An antibody Fv against a Herbaspirillum helix-turn-helix protein

The target is a helix-turn-helix domain-containing protein from Herbaspirillum, possibly just one domain of it.

Target sequence: MTPFGLFLQDIRRDRRLAQKQLAGLLEVDQSYLSGLESGRKGVPPVSMVERLKDGLKLNEEEVRCLDKAVLQSRRKVEIPLRADPAEYTMIHRVADKLGHLCPAQIRAIEEIISIREA

Starting antibody Fv: VH: QVQLVQSGAEVKKPGASVKVSCKASGYTFTSRFINWVRQAPGQGLEWMGWINPKNGNTNYAQKVQGRVTMTADTSTSTAYMDLRSLRSDDTAVYYCARLTFTVTGSTLEARPVWGQGTTVTVSS VL: DIVMTQTPLSLSVTPGQPASISCKSSQSLVGLLGIIPLYWYLQKPGQPPQLLIYEASDRVSGVPDRFSGSGSGTDFTLKISRVEAEDVGIYYCMQSVKSPATFGQGTKVEIK

Here is the predicted structure of the unmutated complex.
């Protein structure tokens, strides 16, 4: 399940749409939409993202949630050229555990990276 | 520098119309919604509506539905709010704004930006 | 429409003392992906509003750490740990989870 797939499920529930109805609005087959919602089909093309915004008349927060979900559904994240060696080591250790983290570990990691202004 | 610069003060009689402009600069105009918020003298903030400049979609507060039209001219990076059938209780400072915040990194970056405000006075 | 109710509507504070402002919504502000689009603004005299807090608890960069937001669901609080002269103005909560976006009535904060 990707953040984009979760967004599709959430917005469809909020708008009380059947999957077939949303697929029609997006001009795609229902099987393709099912794949997007489950995360099997990856990130949608920009034209589909724009059809979501237009057809569902998304408000400002919904558009930002959608744009963020699309960005965060990409499978590749590049380490910045200025990253320290310790950041490389840390990220590769985290990456080795992806798919196997428990919710408590995810929350702890998010809380740690939020410590900026001491 | 991100700026929203509004048109000047207006004095109108009841029943007239007013069109307030909001010129955006320093960012991609179509990437963010423009909200319109007004504030009557001595009173709180009242949201009037938004426009998405990319596609022209709008949403209006029920109180002004039917009297307001919000438009965007992407060629001049300018948003407009046209309020018709003015009443004395429409006397207010009218703001255009990007109300919400977008974070950075794997997210979009923006800070809220408000126009300087346009005073509209409706009196007989 | 989601009604936002602030209490108190006015607050007079001795410099250096804490202040607390409540904001209650008529329905849950938990939105898509579990995000809570609840904002706190300060409007200083003669100025447009400025954003202090987004997503109920996150400070905008450059906002002093004496400002903190908390809450979930329908009950939200802005706290100022030590009120300073520059903190004078009217504080508004705002929701944008549903259109139309709505503001609380405002809380005027003054120095004694």
């Amino acid at each position: 399940m990707t953040p984009f797939g979760l967004f599709l499920q959430d917005i469809r529930r909020d708008r009380r749409l059947a999957q077939k109805q949303l697929a029609g609005l997006l001009e795609v087959d229902q099987s393709y939409l099912s794949g997007l919602e489950s995360g099997r089909k990856g990130v949608p093309p920009v034209s589909m993202v724009e059809r979501l915004k237009d057809g569902l008349k998304l408000n400002e927060e919904e558009v930002r949630c959608l744009d963020k979900a699309v960005l965060q559904s990409r499978r590749k994240v590049e380490i910045p050229l200025r990253a320290d060696p310790a950041e490389y080591t840390m990220i590769h250790r985290v990456a080795d555990k992806l798919g196997h983290l428990c919710p408590a570990q995810i929350r702890a990691i998010e809380e740690i990276i939020s410590i900026r202004e001491a | 520098q991100v700026q929203l610069v509004q048109s000047g003060a207006e004095v109108k009689k009841p029943g007239a119309s007013v069109k307030v402009s909001c010129k955006a600069s320093g960012y991609t105009f179509t990437s963010r919604f423009i909200n319109w918020v007004r504030q009557a003298p001595g009173q709180g903030l009242e949201w009037m509506g938004w426009i998405n400049p990319k596609n022209g979609n709008t949403n209006y507060a029920q109180k002004v539905q039917g009297r307001v039209t919000m438009t965007a001219d992407t060629s001049t990076s300018t948003a407009y709010m046209d309020l018709r059938s003015l009443r004395s209780d429409d006397t207010a400072v009218y703001y255009c704004a990007r109300l919400t915040f977008t974070v950075t990194g794997s997210t979009l970056e923006a800070r809220p930006v408000w126009g300087q405000g346009t005073t509209v006075t409706v009196s007989s | 429409d989601i009604v936002m109710t602030q209490t108190p509507l006015s607050l007079s504070v001795t410099p250096g003392q804490p202040a607390s402002i409540s904001c209650k919504s008529s329905q849950s502000l938990v939105g898509l992906l579990g995000i809570i689009p609840l904002y706190w603004y300060l409007q200083k005299p003669g100025q447009p509003p400025q954003l202090l807090i987004y997503e109920a608890s996150d400070r905008v960069s450059g906002v002093p750490d004496r400002f903190s937001g908390s809450g979930s669901g329908t009950d939200f609080t802005l706290k100022i740990s030590r009120v300073e002269a520059e903190d004078v103005g009217i504080y508004y909560c705002m929701q944008s989870v549903k259109s139309p976006a709505t503001f609380g009535q405002g809380t005027k904060v003054e120095i004694k």

Every structure and every effect on binding here is a model's prediction, not a measurement. HC and LC mark the antibody's heavy and light chains, numbered sequentially rather than by an antibody scheme; unmarked residues are the target's.

The site is largely helical. One part includes Leu6, Phe7, Asp10 and Asp14; the other runs from Glu50 through a loop at Asn59 into a helix bearing Glu60, Glu61, Arg64 and Cys65. Each trial alters the best design so far, called the incumbent.

Is HC Phe33→Arg worth synthesizing if we want tighter binding? No, it is predicted to bind worse. The phenylalanine, in CDR-H1, rests against Asn59, Glu60 and Val63. Arginine could in principle pair with Glu60, but the complex cannot be placed reliably, so its contacts are unknown.

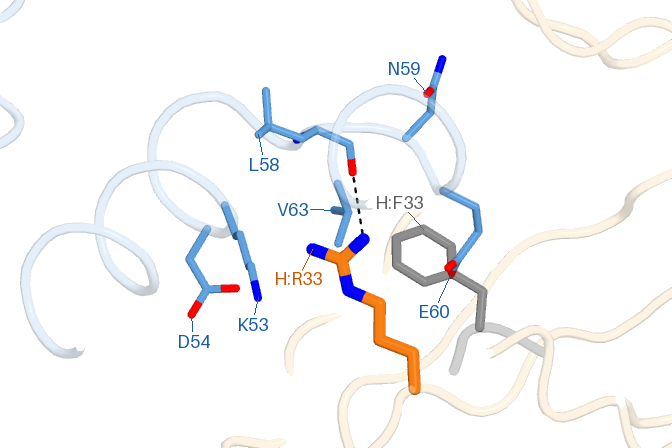
HC Phe33→Arg near Asn59, Glu60 and Val63, with the old side chain gray, the new one orange and target residues blue. These views use one predicted model apiece and draw its polar contacts as dashes; only those that persist from model to model count as bonds in the text.

Does HC Phe33→Lys give the target a stronger partner? No, a far weaker one is predicted, again without a trustworthy structure. A flexible, charged chain is probably a poor replacement for the ring's broad packing surface.

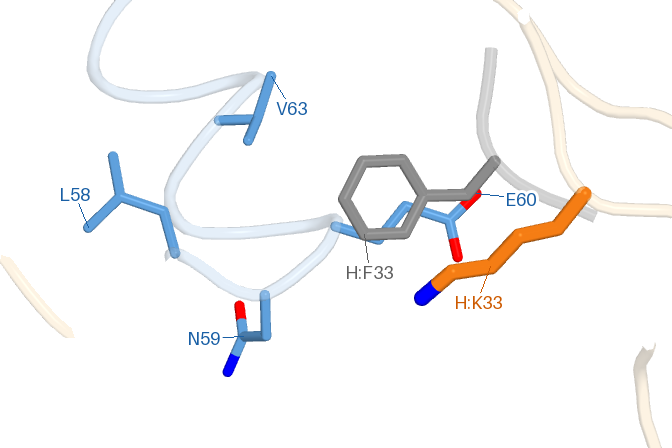
HC Phe33→Lys near Leu58, Asn59, Glu60 and Val63.

Would you call HC Phe33→Leu better, worse or a tie? Worse, by prediction. Leucine still meets Asn59 and Glu60 but misses Val63. Elsewhere, HC Leu99 gains a backbone hydrogen bond to Glu60, and LC Tyr39 stops packing against Glu61. Hydrophobicity alone seems insufficient; the ring's reach and shape may matter.

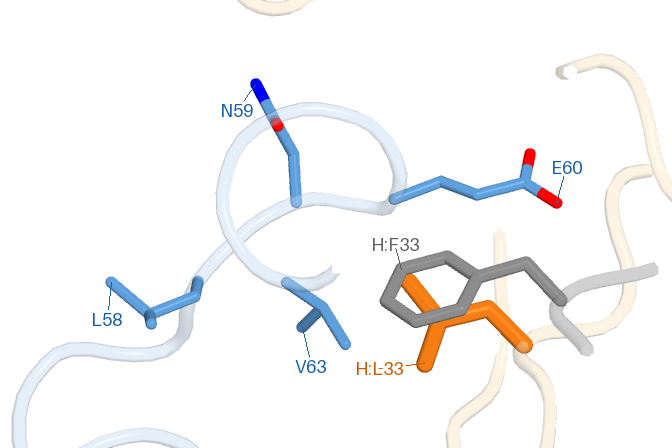
HC Phe33→Leu near Asn59, Glu60 and Val63.

How does the combination of HC Phe33→Ile, HC Asn35→Tyr and HC Asn57→Leu compare with the incumbent? Its predicted affinity falls far short. It replaces the ring, an asparagine hydrogen-bonded to Glu60, and another that grazes Asp54 and Lys57. No dependable structure emerges, and we cannot blame any one substitution.

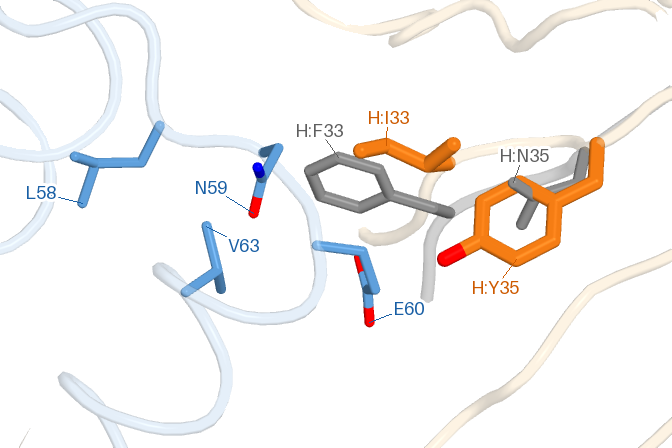
HC Phe33→Ile and HC Asn35→Tyr near Asn59, Glu60 and Val63.

True or false: HC Thr100→Glu changes binding very little? True, as modelled. This CDR-H3 threonine only brushes Glu60, and glutamate finds no lasting contact, so little seems lost or gained. The starting design remains the incumbent.

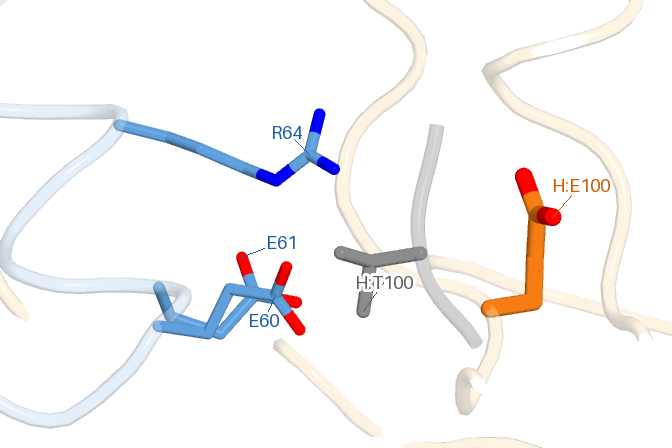
HC Thr100→Glu near Glu60, Glu61 and Arg64.

Do HC Thr100→Asp, HC Thr102→Asp and HC Thr104→Ser leave the target bound more firmly? No, about as firmly in the prediction, and they are not kept. HC Asp100 brings negative charge close to Glu60, with no evident net cost. The other two positions have no stable contact before or after.

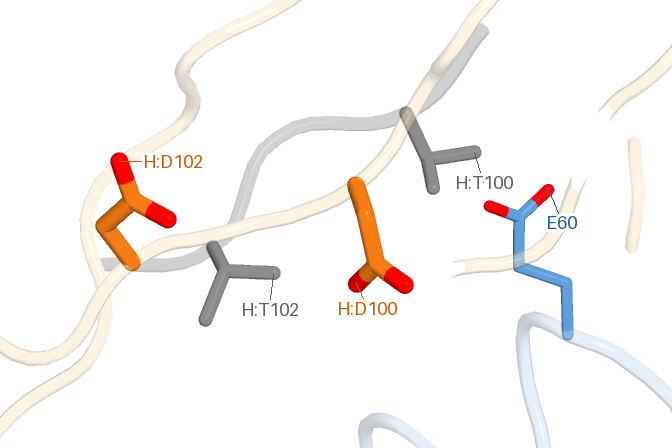
HC Thr100→Asp and HC Thr102→Asp with Glu60, the old binder overlaid on the new pose.

Is a variant with HC Asn55→Gly, HC Asn57→Ala and LC Leu32→Met worth making for tighter binding? Probably not; predicted binding looks unchanged, and the incumbent stays. CDR-H2 gives up the hydrogen bond from HC Asn55 to Asp54 and the faint contacts of HC Asn57. In CDR-L1, methionine keeps Phe7 and Asp10 but trades Glu62 and Cys65 for Ile11. These changes may be minor or may cancel.

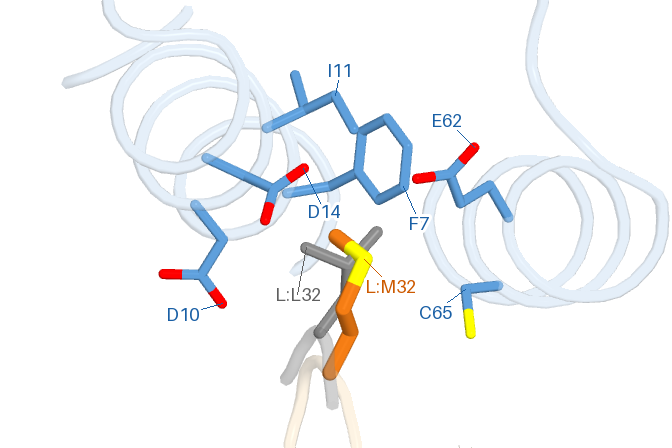
LC Leu32→Met near Phe7, Asp10, Ile11, Glu62 and Cys65.

Do HC Lys54→Glu, HC Asn57→Tyr and HC Thr100→Ser make a stronger partner? No, an equivalent one is predicted, so none is retained. The tyrosine lies against Lys53 and Asp54, the serine hydrogen-bonds to Glu60, and the glutamate, like the lysine before it, hardly reaches the target. Glu60 also gains a salt bridge from HC Arg32 and a backbone hydrogen bond from HC Phe33. However, HC Asn35 and HC Asn55 lose their hydrogen bonds, which may offset the gains.

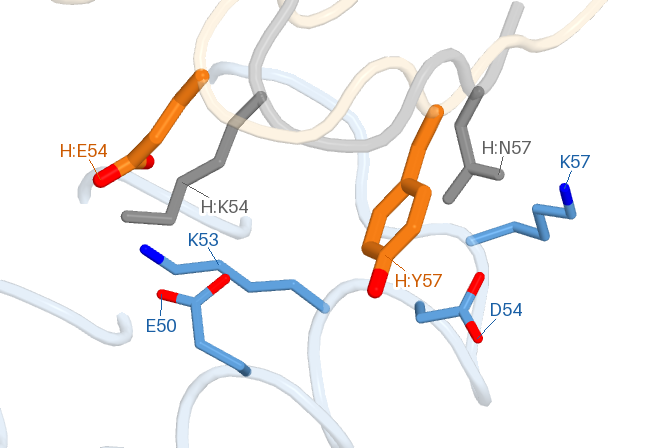
HC Asn57→Tyr and HC Lys54→Glu near Glu50, Lys53, Asp54 and Lys57.

Is HC Ala110→Met better, worse or a tie? Better, the model predicts, and it becomes the incumbent. Neither side chain at this CDR-H3 position holds a contact with the target, and the hydrogen bond from HC Asn55 to Asp54 disappears. The contacts do not explain this gain.

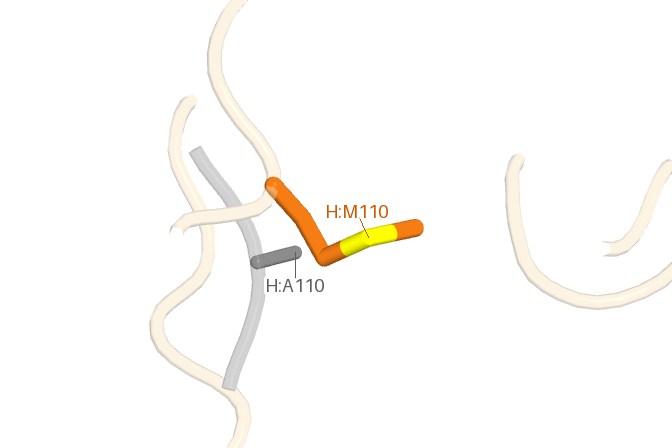
HC Ala110→Met, with no target residue close enough to draw.

How does adding HC Leu99→Ile, HC Thr107→Gly and LC Ile35→Met compare? The variant outperforms the incumbent in predicted affinity, and all three substitutions carry forward. Neither HC position steadily engages the target before or after, while the LC methionine packs against Glu61 where isoleucine met Cys65.

Around them, LC Leu33 picks up Cys65 and HC Thr100 gains a hydrogen bond to Arg64, although Arg64 loses a salt bridge with LC Glu55 and now lies near the positive HC Arg32. The rearrangement may give a better overall fit, but no single substitution can take the credit.

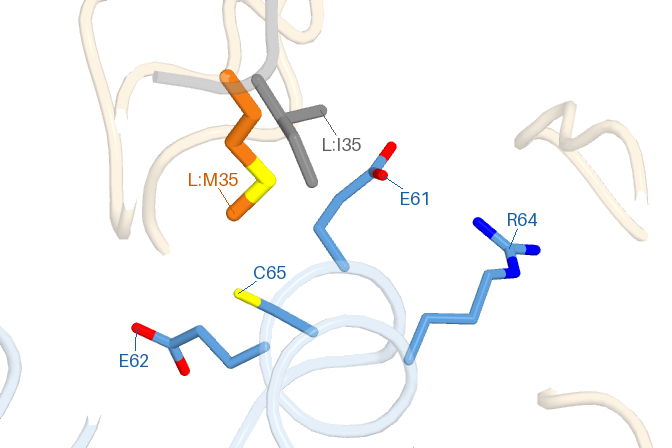
LC Ile35→Met near Glu61, Glu62, Arg64 and Cys65.

True or false: HC Asn57→Asp, HC Phe101→Asp and LC Leu32→Phe together change binding very little? False; predicted binding deteriorates sharply. In this incumbent, HC Asn57 hydrogen-bonds to Asp54 and leans on Lys57. Aspartate, lacking the amide's donor group, merely skims Lys57. HC Asp101 turns a glancing contact with Arg64 into a salt bridge, and LC Phe32 adds Asp14 and Cys65. Yet the binder shifts, and Glu60 loses its HC Arg32 salt bridge and HC Phe33 backbone bond while regaining HC Asn35. The losses plausibly outweigh the new contacts.

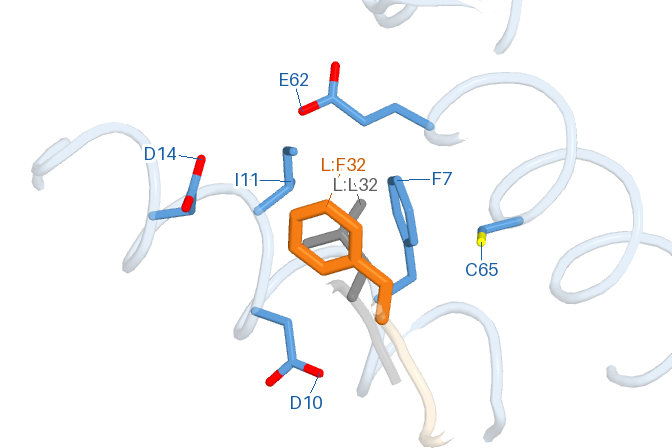
LC Leu32→Phe near Phe7, Asp10, Ile11, Asp14, Glu62 and Cys65.

Is the target held more firmly with HC Thr100→Glu, LC Leu32→Phe and LC Val97→Leu? No, less firmly, as computed. HC Thr100 by now hydrogen-bonds to Glu60 and Arg64 and packs against Glu61, and glutamate keeps none of this. The phenylalanine adds Asp14, but the backbone hydrogen bond from LC Val97 to Asn59 goes, and Glu60 changes partners as in the previous trial. HC Thr100→Glu is neutral in the starting design and may have more to lose here, though this trial does not isolate it.

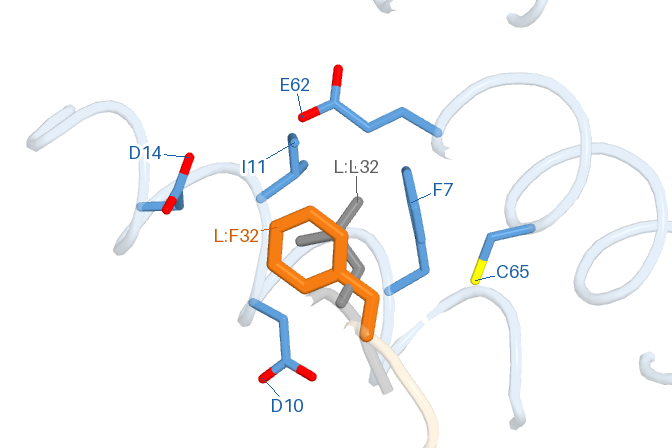
LC Leu32→Phe near Phe7, Asp10, Ile11, Asp14 and Glu62.

Is HC Thr100→Tyr worth synthesizing for a tighter complex? No, it is expected to bind worse. The ring touches Glu60, Glu61 and Arg64 but makes neither of threonine's hydrogen bonds. In this incumbent, a hydroxyl close to the backbone apparently serves these charged neighbours better than bulk does.

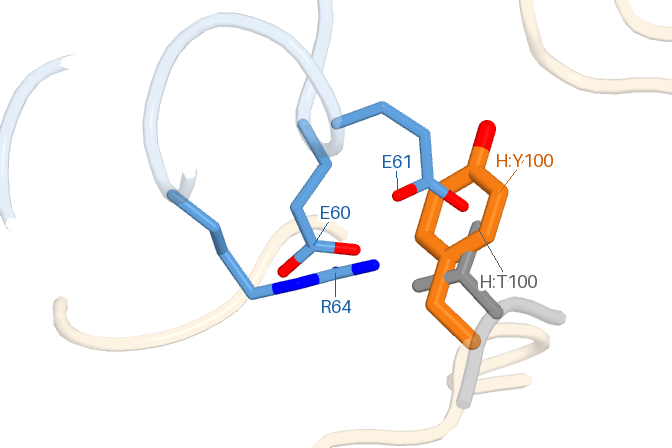
HC Thr100→Tyr near Glu60, Glu61 and Arg64.

Do HC Phe33→Met, HC Phe101→Leu and LC Met35→Tyr offer the target a stronger partner? No, the prediction is for a weaker one. The leucine settles against Arg64, and the tyrosine meets Cys65 in place of Glu61. HC Met33 loses Val63 and the backbone bond to Glu60, and the HC Arg32 salt bridge also goes. This fits a preference for the ring, although the other substitutions may contribute.

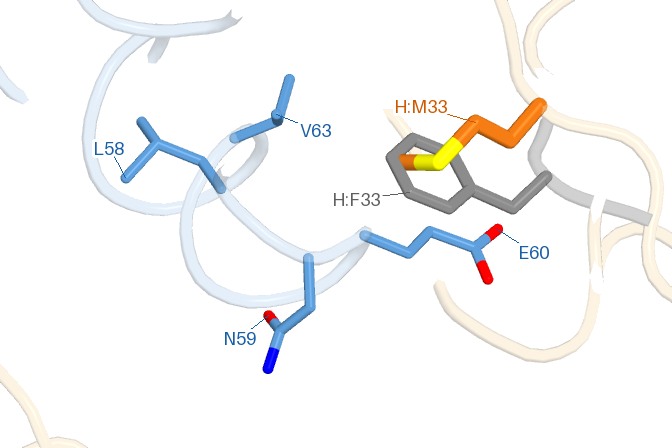
HC Phe33→Met near Leu58, Asn59, Glu60 and Val63.

Where would you put HC Asn55→Asp: better, worse or a tie? Far worse, in predicted binding. The asparagine only grazes Lys53 and Asp54, but aspartate sets a negative charge beside Asp54. HC Asn57 loses its hydrogen bond to that residue, and HC Trp50 its packing against Leu58. Since the side chain hardly changes size, repulsion is the likely cause.

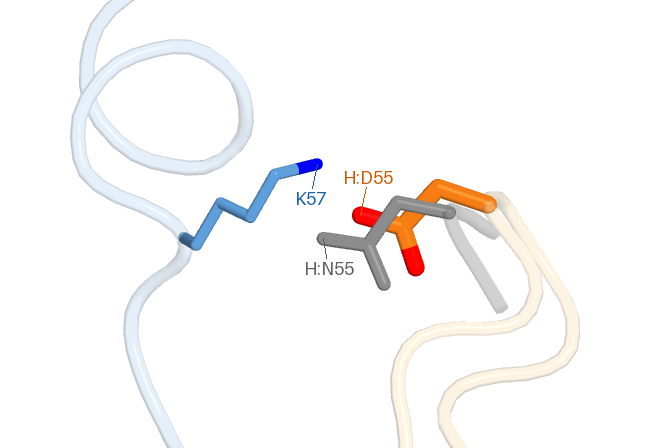
HC Asn55→Asp with Lys57, the old binder overlaid on the new pose.

The best design overall carries HC Leu99→Ile, HC Thr107→Gly, HC Ala110→Met and LC Ile35→Met. It is predicted to bind far better than the starting design, with moderate confidence in its modelled interface.

Final design: VH: QVQLVQSGAEVKKPGASVKVSCKASGYTFTSRFINWVRQAPGQGLEWMGWINPKNGNTNYAQKVQGRVTMTADTSTSTAYMDLRSLRSDDTAVYYCARITFTVTGSGLEMRPVWGQGTTVTVSS VL: DIVMTQTPLSLSVTPGQPASISCKSSQSLVGLLGMIPLYWYLQKPGQPPQLLIYEASDRVSGVPDRFSGSGSGTDFTLKISRVEAEDVGIYYCMQSVKSPATFGQGTKVEIK

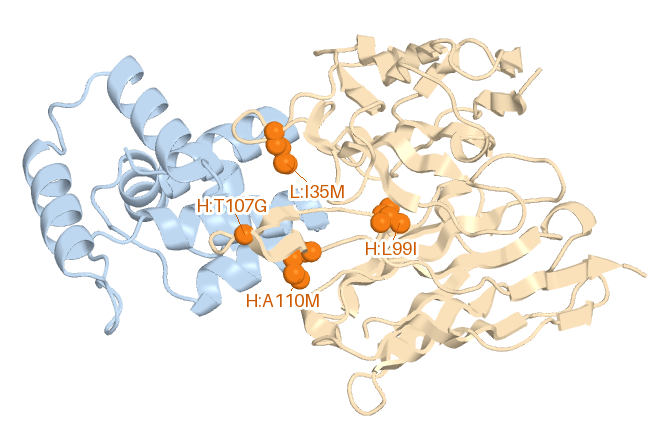
The final complex, with the target pale blue, the binder pale orange and the side chains that differ from the start as orange spheres.

So what does this target want from a binder? The predictions favor phenylalanine at HC 33, spanning Asn59, Glu60 and Val63, with HC Trp50 against the adjoining loop. They favor polar partners for Glu60 and Glu61: HC Arg32 and the small hydroxyl side chain of HC Thr100 for the first, LC Tyr39 and LC Ser96 for the second. LC Leu32 and LC Leu33 cover the patch around Phe7, while LC Lys98 pairs with Asp14, HC Lys54 with Glu50, and HC Asn57 with Asp54. They also favor HC Met110 and, as a group, HC Ile99, HC Gly107 and LC Met35, though only the last steadily touches the target.

The predictions argue against positive or aliphatic replacements at HC 33, a bulky ring at HC 100, and negative charge at HC 55, beside Asp54.